The starting design is a 90-residue helical minibinder that lays its first and third helices against a Mut7-C RNAse domain-containing protein from Thermodesulfobacteriota. All structures and binding effects here are computed, not measured.

Target: MKGKRLAGDRTVGRLVKWLRMLGIPCALLAVKTPGDVPEDLLLLTRATSLAGPRTLLIPYEKPADQLRFVFKELPYLWEEIRPFTLCLLCNERLLEIAKEEVFGLVPEHVFRTQDKFRRCPRCGRIYWPGSHHKLMRKRLEQVLGCSLTAGQGGSAKRS

Starting design: GYSIEELLDEYEDISDKLDELMRQPNPDEDAFIELFRELMAFVKRNKDGEGEYLEVLYILKEEFKYDMFQYLINNGRTDVKFKIAEKFGV

This is the structural model for those sequences.
């Protein structure tokens, strides 16, 4: 499974978002049959009708249980964690931008108090470290039973 | 209750809907209005908390508003942003 790209369908949408928060790329993919899963992908899904050699069936409804299961079944992902380095909408690596480039594009209190900004090259969404970033990092740490470093990858999701 | 974990779960349900809406090629204006109404109802039913709980609640509200409004501006839908701001007093 190492070397395959991850994808999830609608049955695991929050799991996909949480993987992206961890900096693990995970595409959104809608397919009707197991044969429609591309050869270079592993599909995360709760849909038993999609079972096959390119599918990891997720037996849990709660996202926390789903995330723990994925790391248990795919333990190489522990080495792939790069927290808050991906656009949550586009699955694209965020690019650092100068603070001057975000003038007028973020709330004034954010501009006044934050020094590090990143932007998705596809959708233009701007990210910065903030209180929501700290809350989600803490939550993901509790789910996984680990410590996530804010400095890994050098970016933060805006809160 | 006043559990921050439960508050975050409730919020993520709403945030996931916004993400889904922003992925659509031409989302309907009314979908944004109705989703913002859902956010305001979420705030109203949780505003009786105190301390850190209430601080988290208003951080989530502001972040959701920013996310939706930034999307609308960036996608040429500033008229919808102004309609929502006026309708909900934000």
């Amino acid at each position: 499974m190492k070397g395959k790209r991850l994808a999830g369908d609608r049955t695991v949408g929050r799991l996909v978002k949480w993987l992206r928060m961890l900096g693990i790329p995970c595409a959104l993919l809608a397919v009707k049959t197991p044969g429609d899963v591309p050869e270079d992908l592993l599909l995360l899904t709760r849909a038993t009708s999609l079972a096959g050699p390119r599918t990891l069936l997720i037996p849990y409804e709660k996202p926390a249980d789903q995330l723990r299961f994925v790391f248990k079944e795919l333990p190489y992902l522990w080495e792939e964690i790069r927290p808050f380095t991906l656009c949550l909408l586009c699955n694209e690596r965020l690019l650092e931008i100068a603070k001057e480039e975000v003038f007028g594009l973020v709330p004034e209190h954010v501009f006044r108090t934050q020094d590090k900004f990143r932007r998705c090259p596809r959708c233009g969404r701007i990210y910065w470290p903030g209180s929501h970033h700290k809350l989600m990092r803490k939550r993901l740490e509790q789910v996984l039973g680990c410590s996530l470093t804010a400095g890994q990858g050098g970016s933060a999701k805006r809160s | 209750g006043y559990s921050i974990e439960e508050l975050l779960d409730e919020y993520e349900d709403i945030s996931d809907k916004l993400d889904e809406l922003m992925r659509q090629p031409n989302p309907d204006e009314d979908a944004f209005i109705e989703l913002f109404r859902e956010l305001m109802a979420f705030v109203k039913r949780n505003k009786d908390g105190e301390g850190e709980y209430l601080e988290v609640l208003y951080i989530l509200k502001e972040e959701f508003k920013y996310d939706m409004f930034q999307y609308l501006i960036n996608n040429g839908r500033t008229d919808v942003k102004f309609k929502i701001a006026e309708k909900f007093g934000v």

On binder helix 1, D9, E12, D13, D16 and D19 form salt bridges with a basic patch made of target R14, K17 and R139. On helix 3, V56, I59 and E63 lie along target L135, S131 and H132, respectively. Binder Y66 rests against target V106, P107 and W128, and binder D67 pairs with target R125 and R158.

## E5L, S15I, I59L, E63R

Predicted binding with E5L, S15I, I59L and E63R worsens sharply. Beforehand, S15 and E63 hydrogen-bond to target K17 and H132, I59 rests on target S131, and E5 grazes target R139. Isoleucine cannot reproduce serine's side-chain hydrogen bond, but the variant has no reliable pose and no single substitution can be blamed.

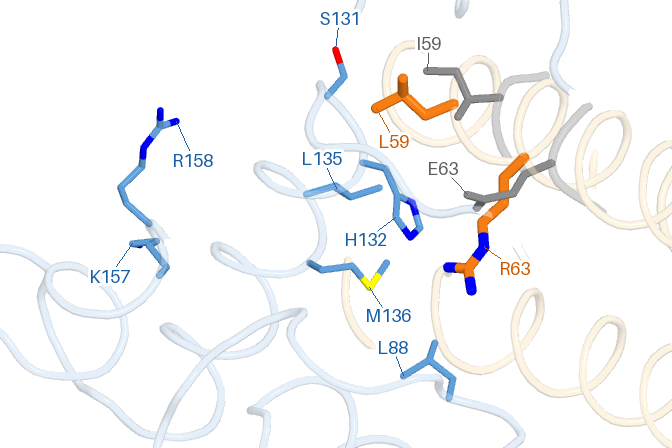
E63R and I59L near target S131, H132 and L135, with old side chains gray, new ones orange and target residues blue. Dashes in these pictures mark polar contacts in a single prediction; some don't hold up in repeat predictions, and the text doesn't count them.

## E12T

The E12T variant is predicted to fall far below the working design. Glutamate forms a salt bridge with target R139, a hydrogen bond to target W18 and a backbone hydrogen bond to target R14. Threonine keeps only the packing against R14. It probably lacks both the reach and the charge to span this site.

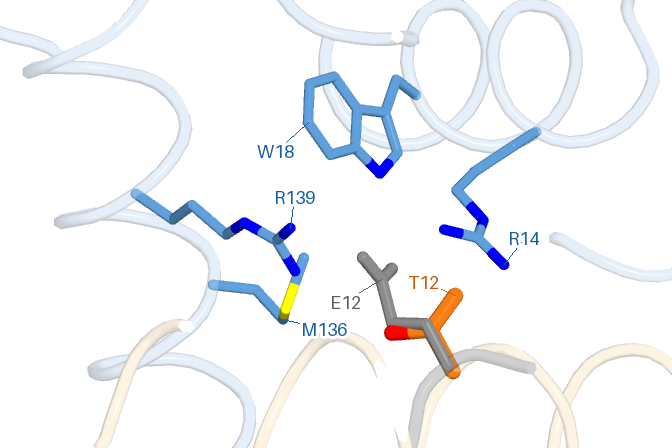
E12T among target R14, W18, M136 and R139.

## D9E, D13E, D19V, Q70H

Binding after D9E, D13E, D19V and Q70H is computed to be much weaker, and the binder cannot be placed with confidence. The original aspartates pair with target R139, R14 and K17, respectively, while Q70 skims the area around target R125. Only D19V removes a negative charge, making it a plausible but unproven cause.

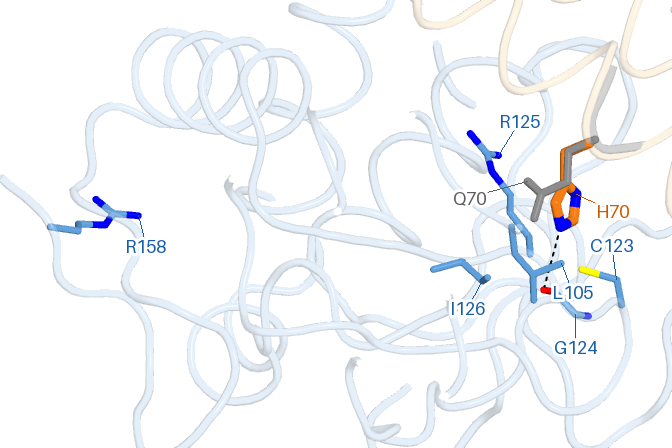
Q70H near target L105, R125 and I126.

## L8S, R23E, D67R, T78E

Introducing L8S, R23E, D67R and T78E greatly lowers predicted affinity. R67 puts a positive charge beside target R125, where aspartate had a salt bridge. S8 and E23 give up packing on target R139 and L28, and position 78 stays out of steady contact. Binder E12 also loses its bridge to R139, and S15 its hydrogen bond to target K17. Repulsion and a loosened helix 1 may both contribute.

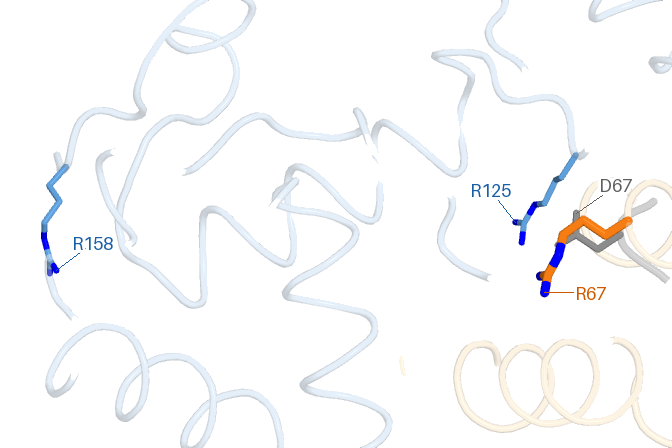
D67R beside target R125 and R158.

## N74W

Modelled binding with N74W worsens. Asparagine only brushes target C123, whereas tryptophan lies against target R119, C123 and G124 and hydrogen-bonds to the C123 backbone. These added contacts do not explain the decline.

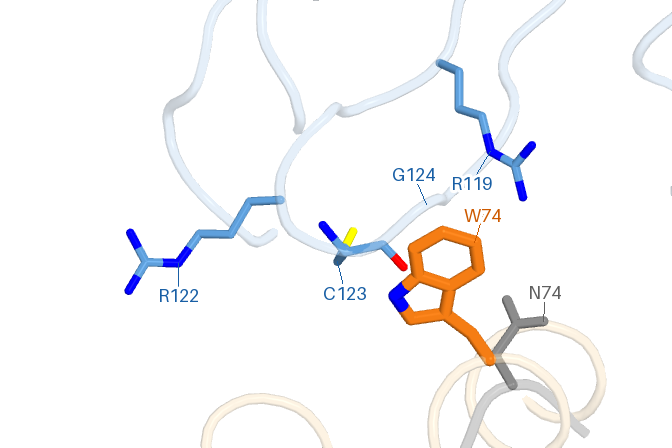
N74W near target R119, C123 and G124.

## D67F

The D67F variant roughly matches the working design in predicted binding. Salt bridges to target R125 and R158 give way to packing on R125. An aromatic ring can sit favorably against arginine, which may offset the lost charge pairing.

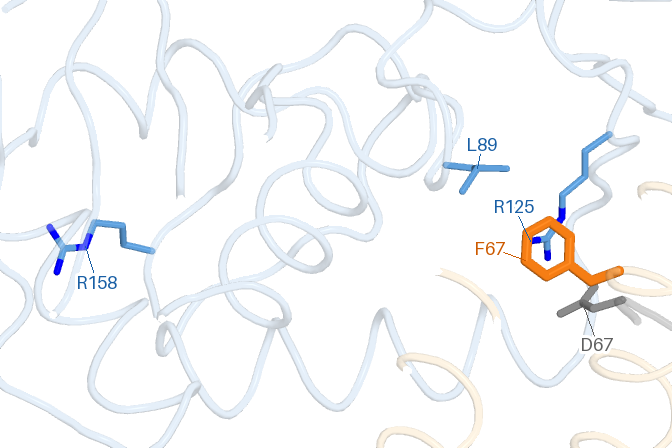
D67F with target L89, R125 and R158.

## E5D

Binding after E5D is expected to be about the same. Glutamate grazes target R139, and the shorter aspartate grazes target R139 and Q142. With the charge kept and contact so light, little seems to be at stake.

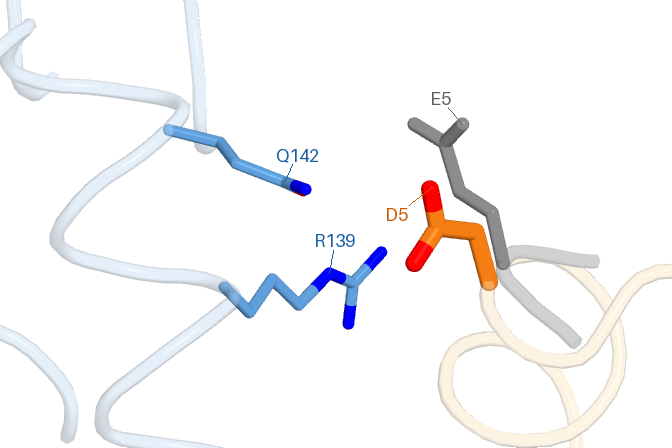
E5D near target R139 and Q142.

## L8V

Introducing L8V lowers computed affinity. Leucine rests on target R139, while valine only skims target H132, L135 and M136. Nearby, binder E12 trades its contacts with target W18 and its packing on target R14 for polar contacts with target K17 and H132. Leucine's extra reach may help seat this end of the helix.

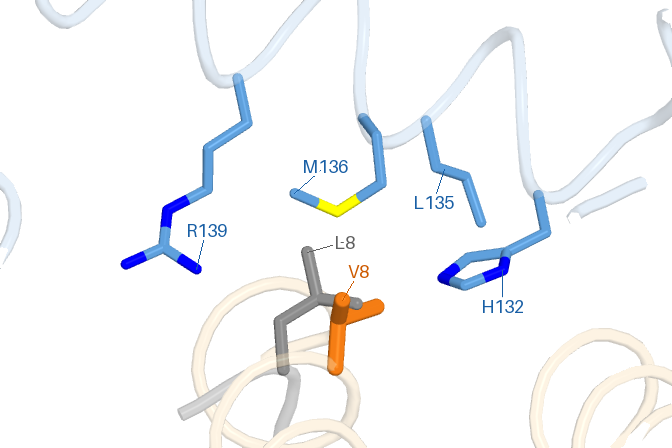
L8V among target H132, L135, M136 and R139.

## E63S

Predicted binding with E63S improves greatly, and this variant becomes the working design. Serine still lies against target H132 but gives up glutamate's hydrogen bond to it, along with contact with target S159. Those losses do not account for the gain. One possibility is that confining a carboxylate here costs more in lost hydration than its hydrogen bond repays.

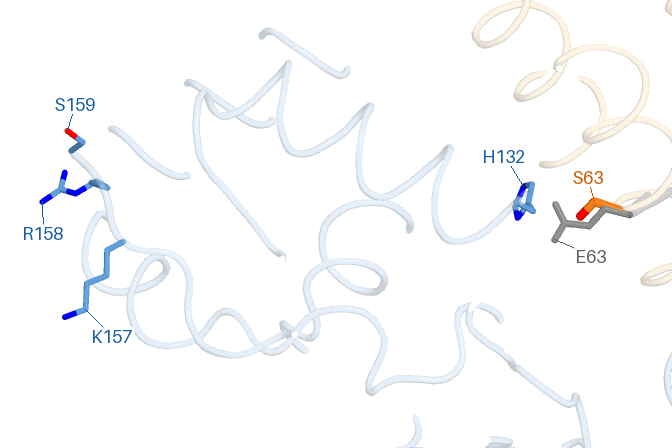
E63S near target H132 and S159.

## E5L, D13L, L60S, S63R

The set E5L, D13L, L60S and S63R is predicted to underperform the working design by a wide margin. The new leucines remove salt bridges to target R139 and R14, the first of which E5 makes in the E63S background. S60 loses light contact with target H132 and L135. R63 gains a hydrogen bond to the backbone of target I126, but binder E12 and Y66 lose theirs to target W18 and L105. Lost charge pairing is a likely contributor.

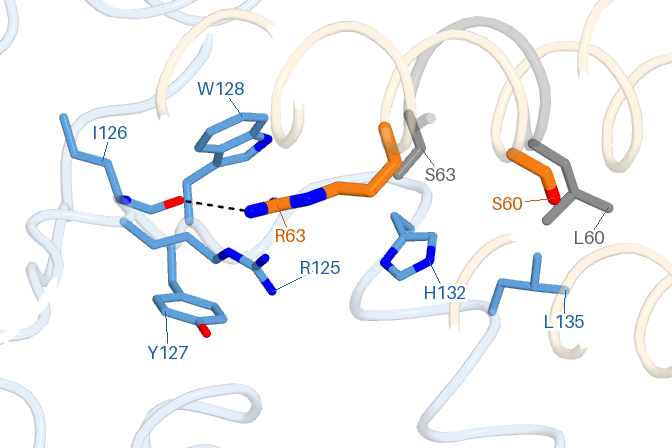
S63R and L60S near target I126, H132 and L135.

## L8I, D9N, D16M, R23F

Modelled binding after L8I, D9N, D16M and R23F is much weaker. N9 reduces a salt bridge with target R139 to a hydrogen bond, and M16 replaces bridges to target R14 and K17 with packing on target R14 and P63. I8 still meets R139, and F23 lies against target R10 and L28. Binder Y66 also loses its hydrogen bond to target L105. Neutralizing acids opposite the basic patch may again be costly, though the effects are not separated.

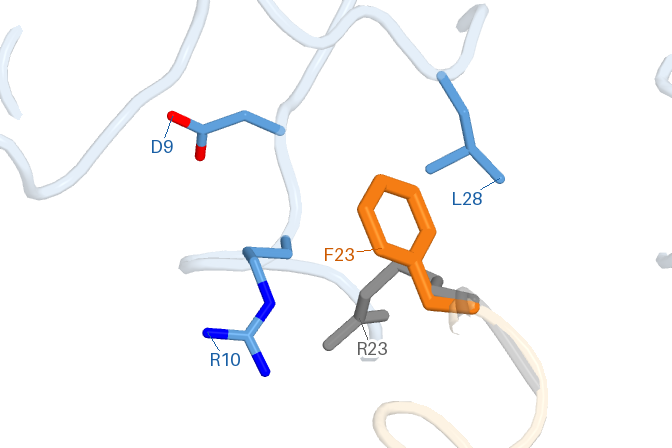
R23F near target R10 and L28, with the old binder laid onto the new pose.

## D67N

Introducing D67N leaves predicted affinity about level. The salt bridge to target R125 fades to a glancing contact. Together with D67F, this suggests that the negative charge at binder position 67 is dispensable.

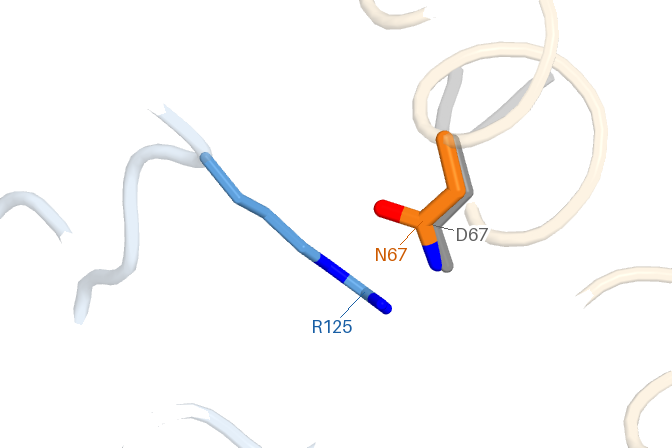
D67N beside target R125.

## V56T

Computed binding with V56T holds. Both side chains rest on target L135, and their similar branched shapes probably explain why the hydroxyl is tolerated. The working design still carries only E63S.

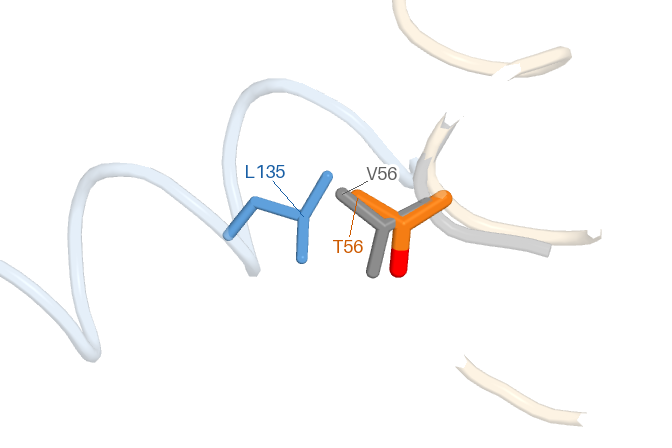
V56T beside target L135.

## D9E, D13E, S15D, S63Y

The set D9E, D13E, S15D and S63Y is predicted to outperform the working design, and all four substitutions are carried forward. D15 turns a hydrogen bond to target K17 into salt bridges with target R14 and K17. Y63 keeps the packing on target H132 and reaches target R125 with a hydrogen bond. Binder Y66 gains contact with R125 and moves its hydrogen bond from the backbone of target L105 to that of I126.

Meanwhile, binder positions 5, 9 and 13 lose their salt bridges, and E12 loses its hydrogen bond to target W18. The new contacts apparently outweigh these losses, but no substitution can take the credit alone.

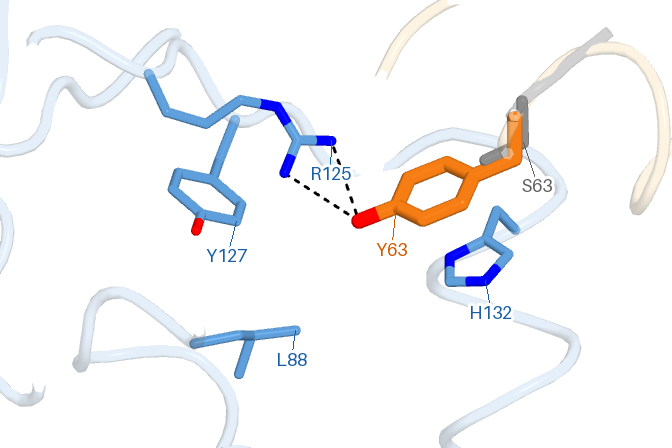
S63Y near target R125, Y127 and H132.

## L8I, M22H, I59V, Y66L

Binding after L8I, M22H, I59V and Y66L is predicted to be far weaker, with no dependable pose. In the working design, L8 meets target L135 and R139, M22 meets target L89, and I59 meets target S131 and H132. Leucine at 66 lacks both the ring that lies against target P107, R125 and W128 and tyrosine's hydrogen-bonding hydroxyl, which may be part of the cause.

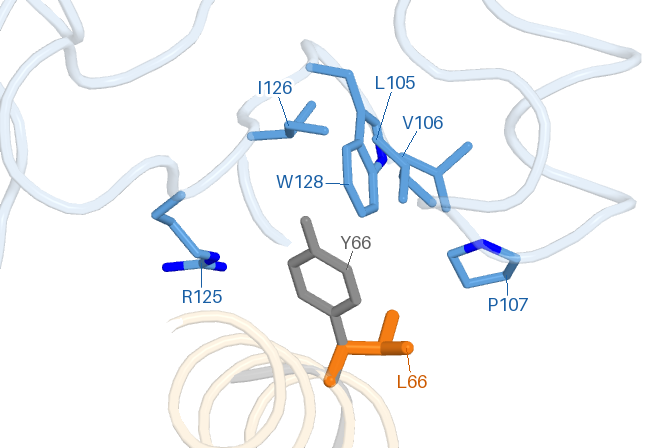
Y66L near target P107, I126 and W128, with the variant laid onto the earlier design's pose.

## L8E, R23I, Y63E, Y66W

Introducing L8E, R23I, Y63E and Y66W sharply lowers expected affinity, and the binder shifts on the target. E8 keeps packing on target L135 but not R139, and I23 only brushes target L28 and L89. E63 loses the hydrogen bond to target R125, while W66 lies on target L105, V106 and P107 without tyrosine's bond to I126. Binder D19 gains a bridge to R125, but E12, I59 and N74 lose contacts. The bulkier ring or the returning charge at 63 could contribute, though the shift obscures individual effects.

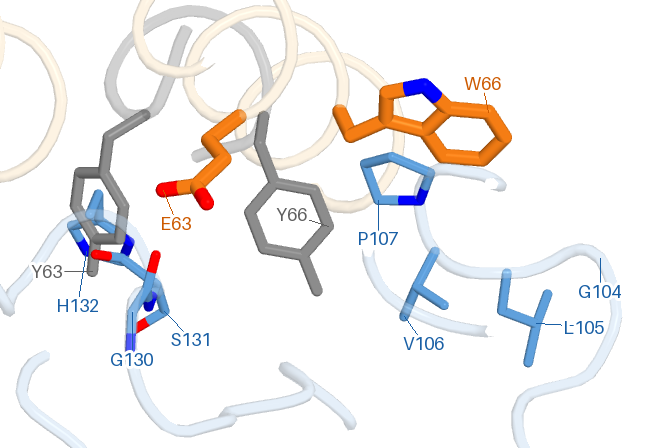
Y66W and Y63E near target L105, P107, S131 and H132.

## The final design and what the target wants

The best design overall carries D9E, D13E, S15D and E63Y relative to the start. It has a confidently modelled interface and is predicted to bind far better than the starting design.

Final design: GYSIEELLEEYEEIDDKLDELMRQPNPDEDAFIELFRELMAFVKRNKDGEGEYLEVLYILKEYFKYDMFQYLINNGRTDVKFKIAEKFGV

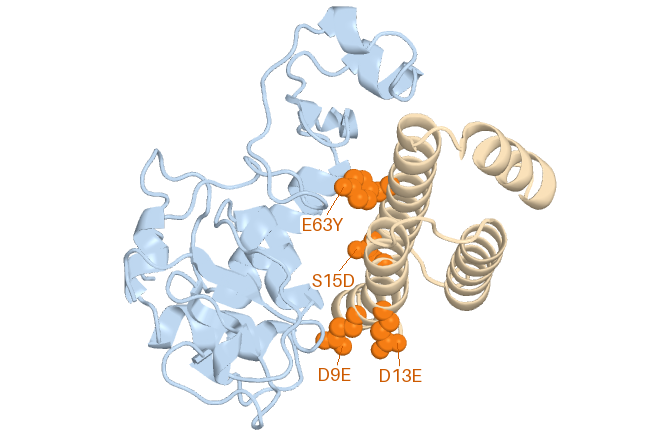
The final complex, with the target pale blue, the binder pale orange and side chains that differ from the start as orange spheres.

On binder helix 1, the predictions favor an acidic face opposite target R14, K17 and R139. Glutamate at 12 and leucine at 8 have the clearest support from single substitutions. Aspartates at 15, 16 and 19 complete the charge pairing, although their evidence comes from combined changes.

On helix 3, they favor an uncharged residue at 63 against target H132: serine, or tyrosine alongside the accompanying helix 1 changes. Tyrosine at 66 offers ring packing and a hydrogen bond to the target backbone, while V56, I59 and L60 cover the target helix from S131 to L135. In the backgrounds tested, binder position 56 tolerates threonine, and 67 tolerates phenylalanine or asparagine.

The predictions argue against E12T, L8V and N74W. Less directly, they also disfavor stripping acids from helix 1, replacing Y66, or placing arginine at binder position 63 or 67.